Student: What surface does this minibinder cover on its target, a transcriptional repressor from Brevundimonas?

Target sequence: MAQLLKANGLLFNAARRDVLCVLLRASAPLDVDTTLAAARSDGSHVSRAAVSRFLNLLTRLGVAEVAARRNARRFFRLKRQTQTISLSCVRENRIIEVRDDALVQAVEHMLYGRGYRLAEGIDFRIEPLAASSDRPKA

Starting binder: SYERRRQPLRDRFVELASQLVDTMERYGAARRGRSPTAPRLKRRIGAIHRSMVAVLMGILQLQAEDAAEAAQ

The predicted pose of the binder on its target:
Amino acid sequence: MAQLLKANGLLFNAARRDVLCVLLRASAPLDVDTTLAAARSDGSHVSRAAVSRFLNLLTRLGVAEVAARRNARRFFRLKRQTQTISLSCVRENRIIEVRDDALVQAVEHMLYGRGYRLAEGIDFRIEPLAASSDRPKA
Amino acid sequence: SYERRRQPLRDRFVELASQLVDTMERYGAARRGRSPTAPRLKRRIGAIHRSMVAVLMGILQLQAEDAAEAAQ
Repeated sequence: MAQLLKANGLLFNAARRDVLCVLLRASAPLDVDTTLAAARSDGSHVSRAAVSRFLNLLTRLGVAEVAARRNARRFFRLKRQTQTISLSCVRENRIIEVRDDALVQAVEHMLYGRGYRLAEGIDFRIEPLAASSDRPKA
Repeated sequence: SYERRRQPLRDRFVELASQLVDTMERYGAARRGRSPTAPRLKRRIGAIHRSMVAVLMGILQLQAEDAAEAAQ
């Protein structure tokens, strides 16, 4: 997490660390008040205004997202920082995940340099080779 | 040793991904301009895709070898 924030030019302080720790362990999206209460339960002295500003900043930078809105309140969560790379074989009902965070980060870095970001994970569709008469066409 | 063997495969995958982006952009332009190069570019996209899968299989093989060595 800290490396991702540094890569996006964010200054890192104790209050921001406290809010990030709350978001990292959350099992559901949180509004500002729930985030604040959880940070204070951890011993943070962060203000409500600071929580609100930081959640909005994280959302503007694409590190967090608004996952729900209810009663005019926004509920925040961290975006997945590492997308997955997978090989999917529908015919055999198999999915093989390539678990290599350094690889995904390098691909994202290359895409950012070209003005893109991954919207989803990377999935390659694969099939077993059939008998010669059933060879797939290009 | 362990990360050292994987890093060239990562570098190759990123290089292929970069070539894929370039080739997809050229293919899009060739399609819009009805260029006779469009079918060749489409075939090249397929070849890059297959090469990318081969690199991923190589990374998976190294992960399996690392797991087998750790189990000894």

Tutor: Its two helices cover a largely hydrophobic patch. The target's helical residues Leu103, Ala106, Val107 and Met110 lie beside strand residues Ile85, Leu87, Ile96, Val98 and Phe124, with Asp100, Arg114 and Tyr116 offering polar partners. Every structure and outcome here is computed rather than measured.

Student: In the first trial, what is the impact of E25S on binding strength?

Tutor: Predicted binding strength is essentially unaffected. The binder's Glu25, in the first helix, hydrogen bonds to the target's Tyr116, while the shorter serine makes no lasting contact. That bond seems to contribute little. The starting design remains the running best.

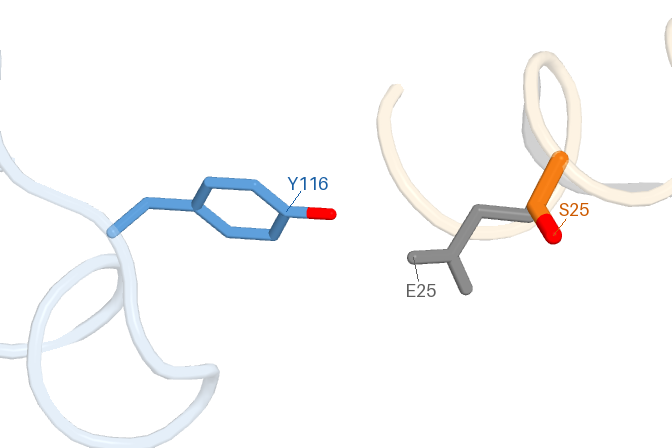
E25S is shown near the target's Tyr116, with the old side chain gray, the new one orange and the target residue blue. Each close-up shows one of several predicted models, with close polar atoms joined by dashes; some don't hold up in repeat predictions, and the text doesn't count them.

Student: Is the binder worse after Q61R than the running best is?

Tutor: No, it is predicted to bind better. Neither glutamine nor arginine at this second-helix position keeps in touch with the target, and the binder's Val21 loses contact with target Arg114, so the contacts don't explain the gain. Q61R is carried forward.

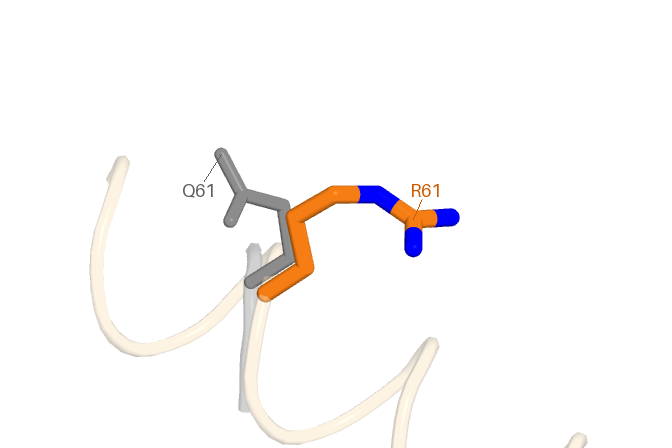
Q61R is shown, with no target residue close enough to draw.

Student: Does L60E weaken or strengthen the association?

Tutor: It greatly weakens the modelled association. The binder's Leu60, in the second helix, rests against target Ile96 and Val98. Glutamate reaches the same residues, but placing a charge against hydrophobic side chains probably costs it favorable interactions with water. Binder Leu56 also loses target Val98, although binder Val21 regains target Arg114. Leucine stays.

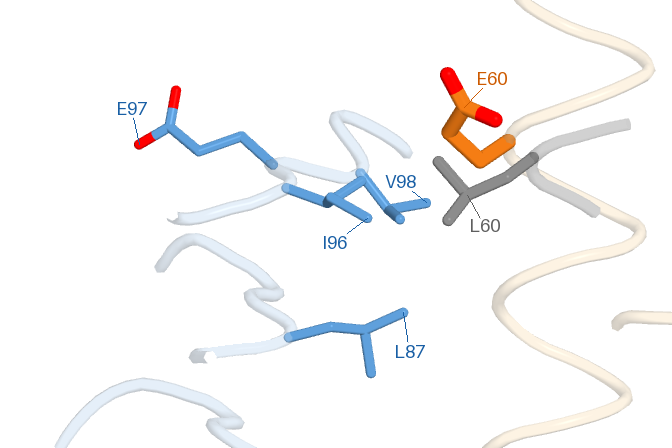
L60E is shown with the target's Leu87, Ile96, Glu97 and Val98.

Student: Is the H49K variant predicted to bind more strongly?

Tutor: Yes, stronger binding is predicted. His49, in the binder's second helix, only grazes the target's Phe124, whereas lysine lies against it. Lysine's long hydrocarbon stem may cover the aromatic ring better while leaving its charged tip in water. H49K joins Q61R in the running best.

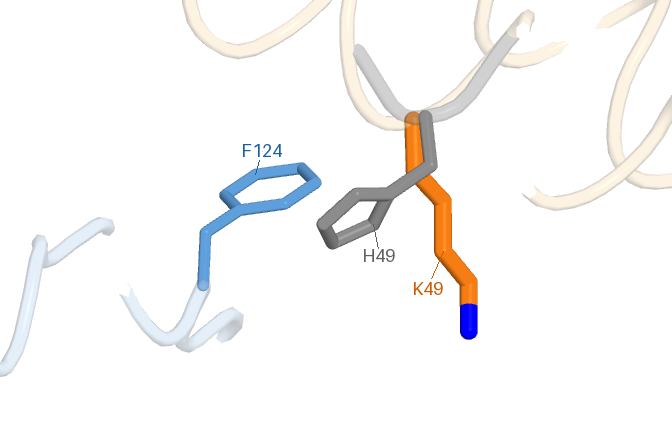
H49K is shown with the target's Phe124.

Student: If R6V and I48L went in together, would the complex be more or less stable?

Tutor: More stable, by the prediction. Binder position 6, in the first helix, only brushes target Asp100 as either arginine or valine. Position 48, in the second, has no persistent target contact before or after. The contacts offer no explanation, and neither mutation can take the credit alone. Both are carried forward.

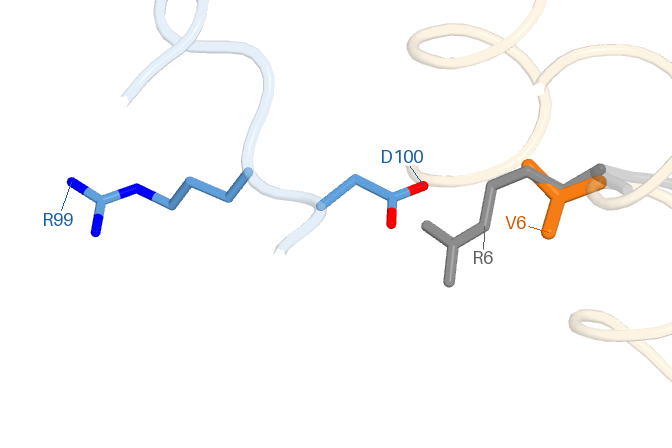
R6V is shown with the target's Arg99 and Asp100.

Student: Does S18E represent an improvement in binding?

Tutor: No; predicted binding is neither better nor worse. Ser18, in the binder's first helix, touches target Met110 and hydrogen bonds to target Arg114. Glutamate lies against both and forms a salt bridge with Arg114, as binder Glu25 now does too. Such ion pairs may barely repay the cost of shedding water. Serine stays.

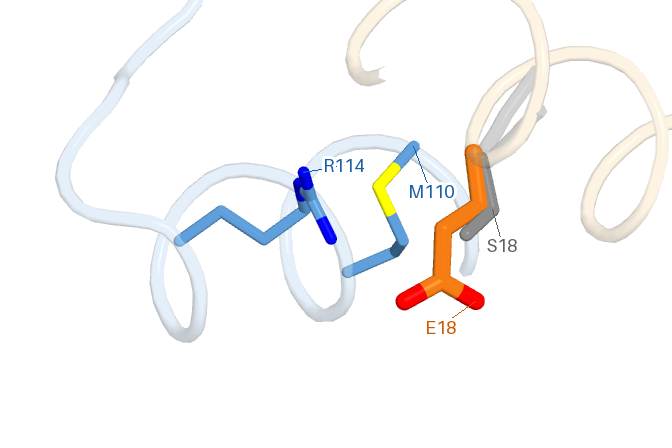
S18E is shown with the target's Met110 and Arg114.

Student: What impact do V21Q and M52I together have on binding strength?

Tutor: Computed binding strength decreases sharply. In the running best, binder Val21 sits against target Tyr116; glutamine instead contacts and hydrogen bonds to target Arg114. On the second helix, isoleucine keeps Met52's contact with target Phe124, but binder Lys49 loses that ring. New contacts with target Ile85, Leu87 and Val98 do not compensate. Poorer packing around either aromatic residue could be responsible, and the pair is dropped.

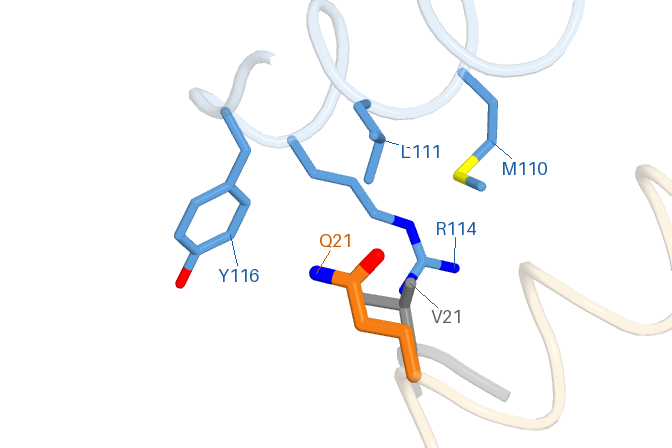
V21Q is shown with the target's Met110, Leu111, Arg114 and Tyr116.

Student: Is the binder worse than the running best after R10V and S18D?

Tutor: Yes, it is predicted to bind far worse. Arg10, in the binder's first helix, lies along target Asp100, Ala102 and Leu103 and forms a salt bridge with Asp100. Valine retains only Leu103. Binder Asp18 keeps target Met110 and replaces serine's hydrogen bond to Arg114 with a salt bridge. Gains elsewhere, including a hydrogen bond from binder Tyr2 to target Asp100, fall short. Since glutamate is tolerated at position 18, losing Arg10 is the likelier cause, though this trial doesn't isolate it. Neither mutation is kept.

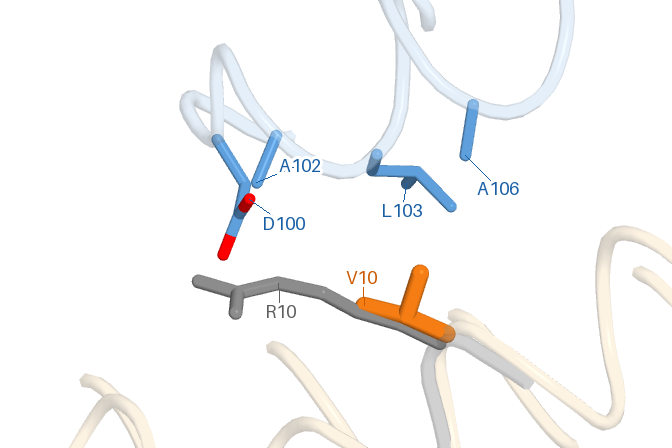
R10V is shown with the target's Asp100, Ala102, Leu103 and Ala106.

Student: Does L60D weaken or strengthen the association?

Tutor: It weakens the predicted association. Where binder Leu60 fits against target Ile96 and Val98, aspartate only skims them and Glu97. Binder Leu56 again loses target Val98, while it and Met57 settle against target Leu87. Both acidic replacements fare worse, suggesting that this strand surface prefers a hydrophobic partner. Leucine stays.

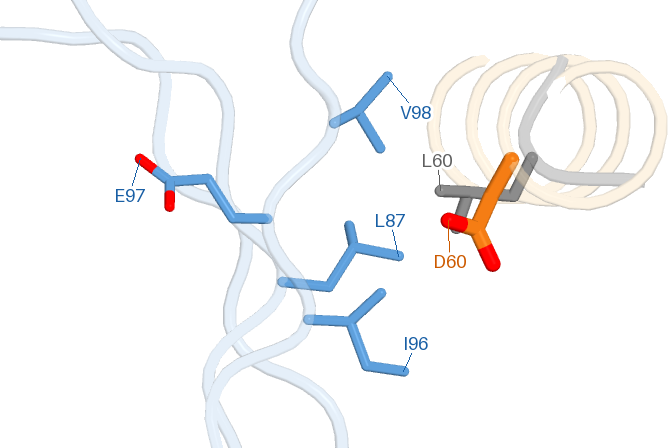
L60D is shown with the target's Leu87, Ile96, Glu97 and Val98.

Student: Is the variant with V14S and V21I predicted to bind more strongly?

Tutor: No, it is expected to bind more weakly. Binder Val14, in the first helix, nestles against target Ala106 and Met110, while serine makes only glancing contact with Ala106 and Val107. At binder position 21, isoleucine trades target Tyr116 for Met110 and Arg114. Binder Tyr2 also gains a hydrogen bond to target Asp100. Lost hydrophobic contact at position 14 is a plausible cause, but either mutation could contribute, and neither is kept.

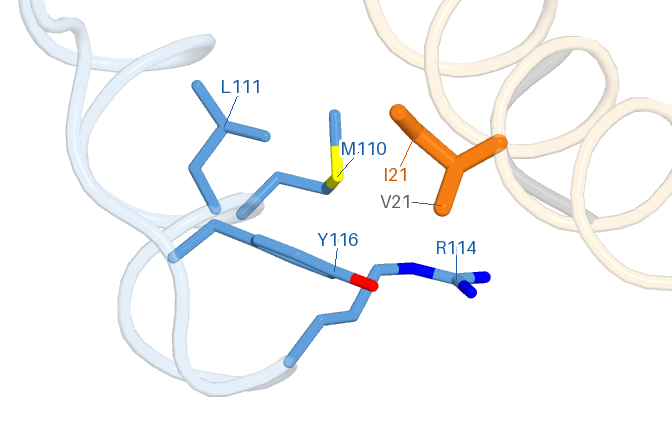
V21I is shown with the target's Met110, Leu111, Arg114 and Tyr116, with the old binder laid onto the new pose.

Student: If S18N and M52W went in, would the complex be more or less stable?

Tutor: Much less stable, as modelled. Binder Asn18 preserves serine's contacts with target Met110 and Arg114. Binder Trp52 keeps methionine's partner, target Phe124, and adds Ile122. Despite some gains elsewhere, binder Lys49, Val53 and Leu60 lose target Phe124, Leu87 and Ile96, respectively. The bulky ring may unseat the second helix, though its effect isn't isolated. The running best stands.

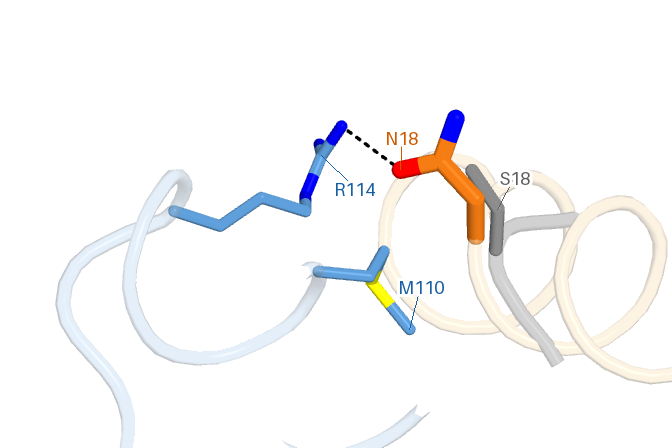
S18N is shown with the target's Met110 and Arg114.

Student: Does R4A represent an improvement?

Tutor: No; computed binding is about the same. Neither arginine nor alanine at this early position in the binder's first helix engages the target, which fits the lack of effect. Arg4 stays.

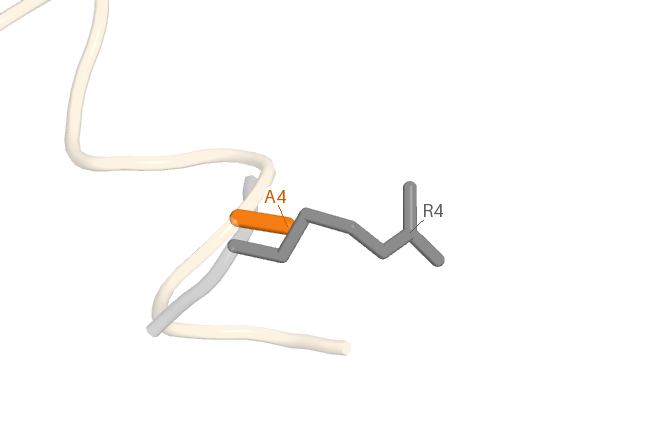
R4A is shown, with no target residue near enough to draw.

Student: What does M57V do to binding strength?

Tutor: Predicted strength is practically unchanged. Met57, in the binder's second helix, just brushes target Leu87, and valine gives up that marginal contact at little apparent cost. Methionine stays.

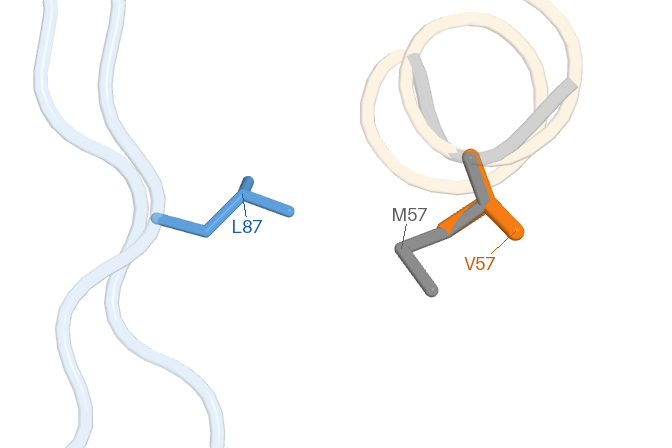
M57V is shown with the target's Leu87.

Student: Is the binder worse after F13A and L56W?

Tutor: Yes, it is predicted to bind far worse than the running best. Binder Phe13 reaches from the first helix to target Leu103, Val107 and Phe124, while binder Leu56 reaches from the second to Ile85, Val98 and Phe124. The variant cannot be placed reliably on the target, so its contacts are unknown. Alanine might leave a cavity, and tryptophan might crowd the interface. Both are dropped.

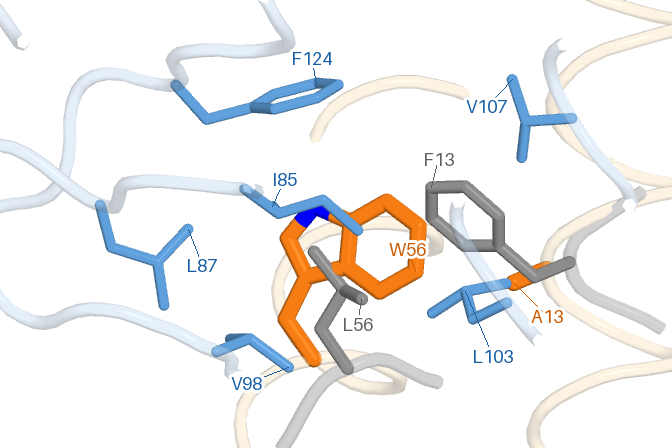
L56W and F13A are shown with the target's Ile85, Leu87, Val98, Leu103, Val107 and Phe124.

Student: Do F13L and V53W weaken or strengthen the association?

Tutor: They greatly weaken the predicted association. Binder Val53 normally meets target Leu87 and Phe124, sharing that ring with binder Phe13. Again, no trustworthy bound arrangement emerges. Leucine may underfill phenylalanine's space, or tryptophan may overfill valine's; the trial cannot separate them. Neither is kept.

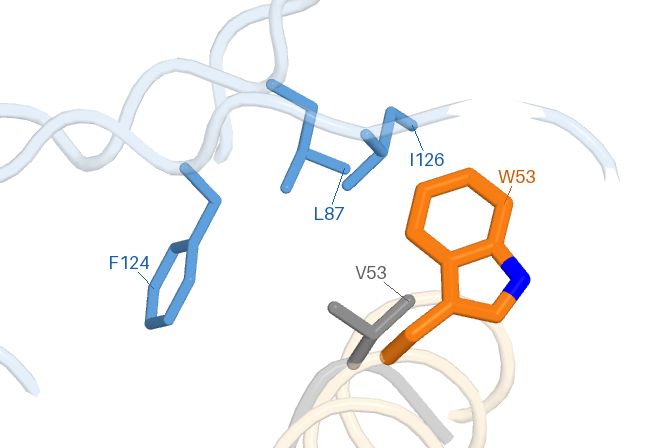
V53W is shown with the target's Leu87, Phe124 and Ile126.

Student: Is the F13D variant predicted to bind more strongly?

Tutor: No, it is predicted to bind far more weakly, and its position on the target is uncertain. This mutation does isolate binder Phe13. A small, charged aspartate is probably a poor substitute for an aromatic ring among target Leu103, Val107 and Phe124. Phenylalanine stays.

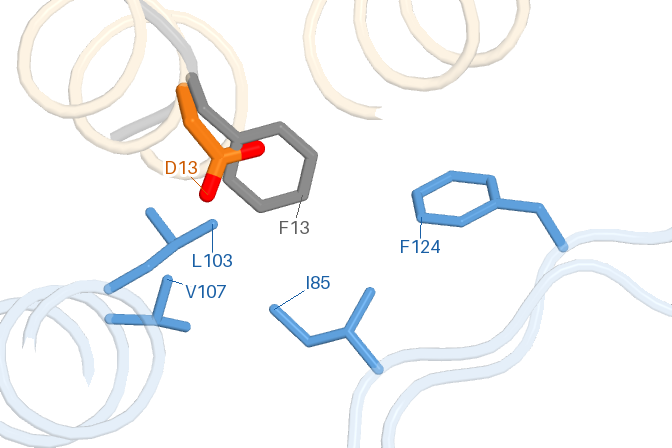
F13D is shown with the target's Ile85, Leu103, Val107 and Phe124, with the variant laid onto the earlier design's pose.

Student: With M57F and L62V, would the complex be more or less stable?

Tutor: About equally stable in the model. Binder Phe57 turns methionine's light touch on target Leu87 into fuller contact, and binder Leu56 reaches Leu87 too. Binder position 62 has no regular target partner as leucine or valine. The extra packing brings no evident net benefit, so the running best stands.

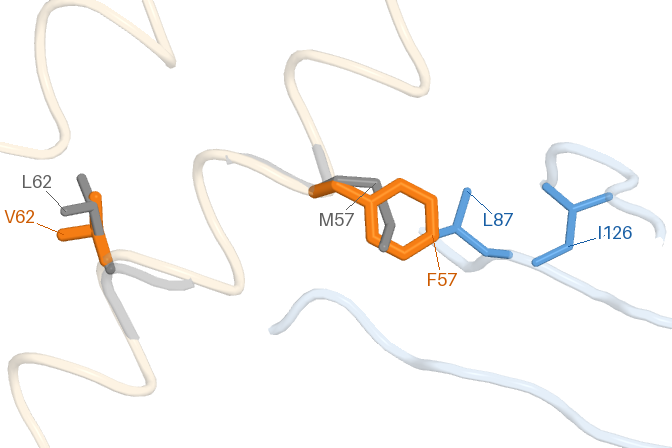
M57F and L62V are shown with the target's Leu87 and Ile126.

Student: Does K42R improve binding?

Tutor: No; predicted binding is neither better nor worse. The mutation preserves a positive charge on the binder's second helix, where neither side chain holds a contact with the target. Lys42 stays.

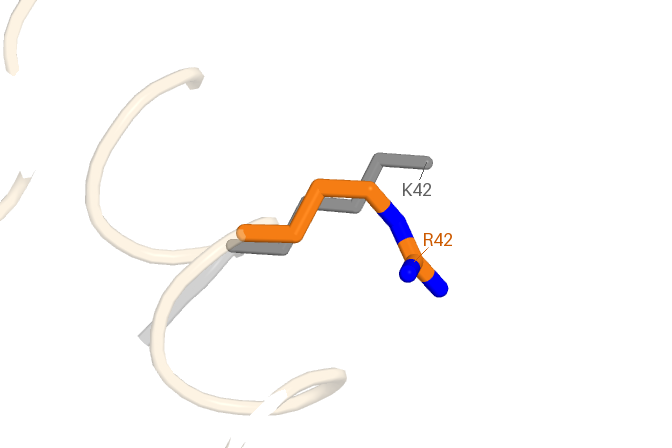
K42R is shown, with no target residue within drawing range.

Student: Which design is best overall?

Tutor: The one carrying R6V, I48L, H49K and Q61R. It is predicted to bind far better than the start, with a confidently modelled interface.

Its sequence is: SYERRVQPLRDRFVELASQLVDTMERYGAARRGRSPTAPRLKRRIGALKRSMVAVLMGILRLQAEDAAEAAQ

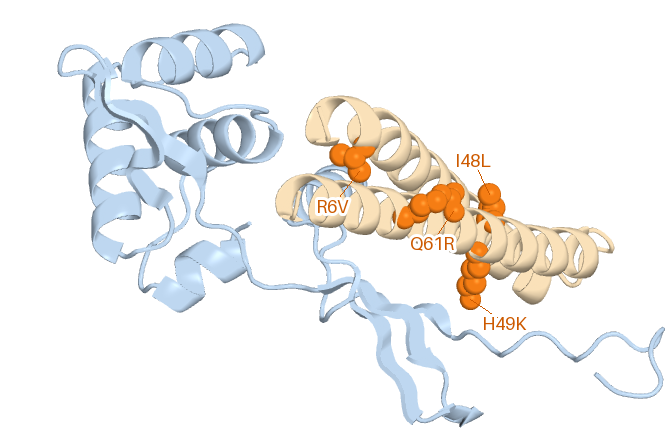
The whole final complex is shown with the target pale blue, the binder pale orange and the side chains that differ from the start as orange spheres.

Student: So what does this target want from a binder?

Tutor: The predictions favor well-fitted hydrophobic side chains across both helices. The clearest cases are binder Phe13, against target Leu103, Val107 and Phe124, and binder Leu60, against target Ile96 and Val98. At binder position 49, lysine is favored over histidine beside target Phe124.

Paired mutations give less direct support for keeping the binder's compact Val14, Val21 and Val53, its flexible Met52, its Leu56, and Arg10 opposite target Asp100. Binder Gln63 hydrogen bonds to the backbone of target Arg99, but its importance is untested. Binder Arg61 and the Val6 and Leu48 pair are favored for reasons the contacts don't reveal, while positions 18 and 25 accept either serine or glutamate.

The predictions argue against acidic side chains at binder positions 13 and 60 and, more tentatively, against shrinking Phe13 or putting tryptophan at positions 52, 53 or 56.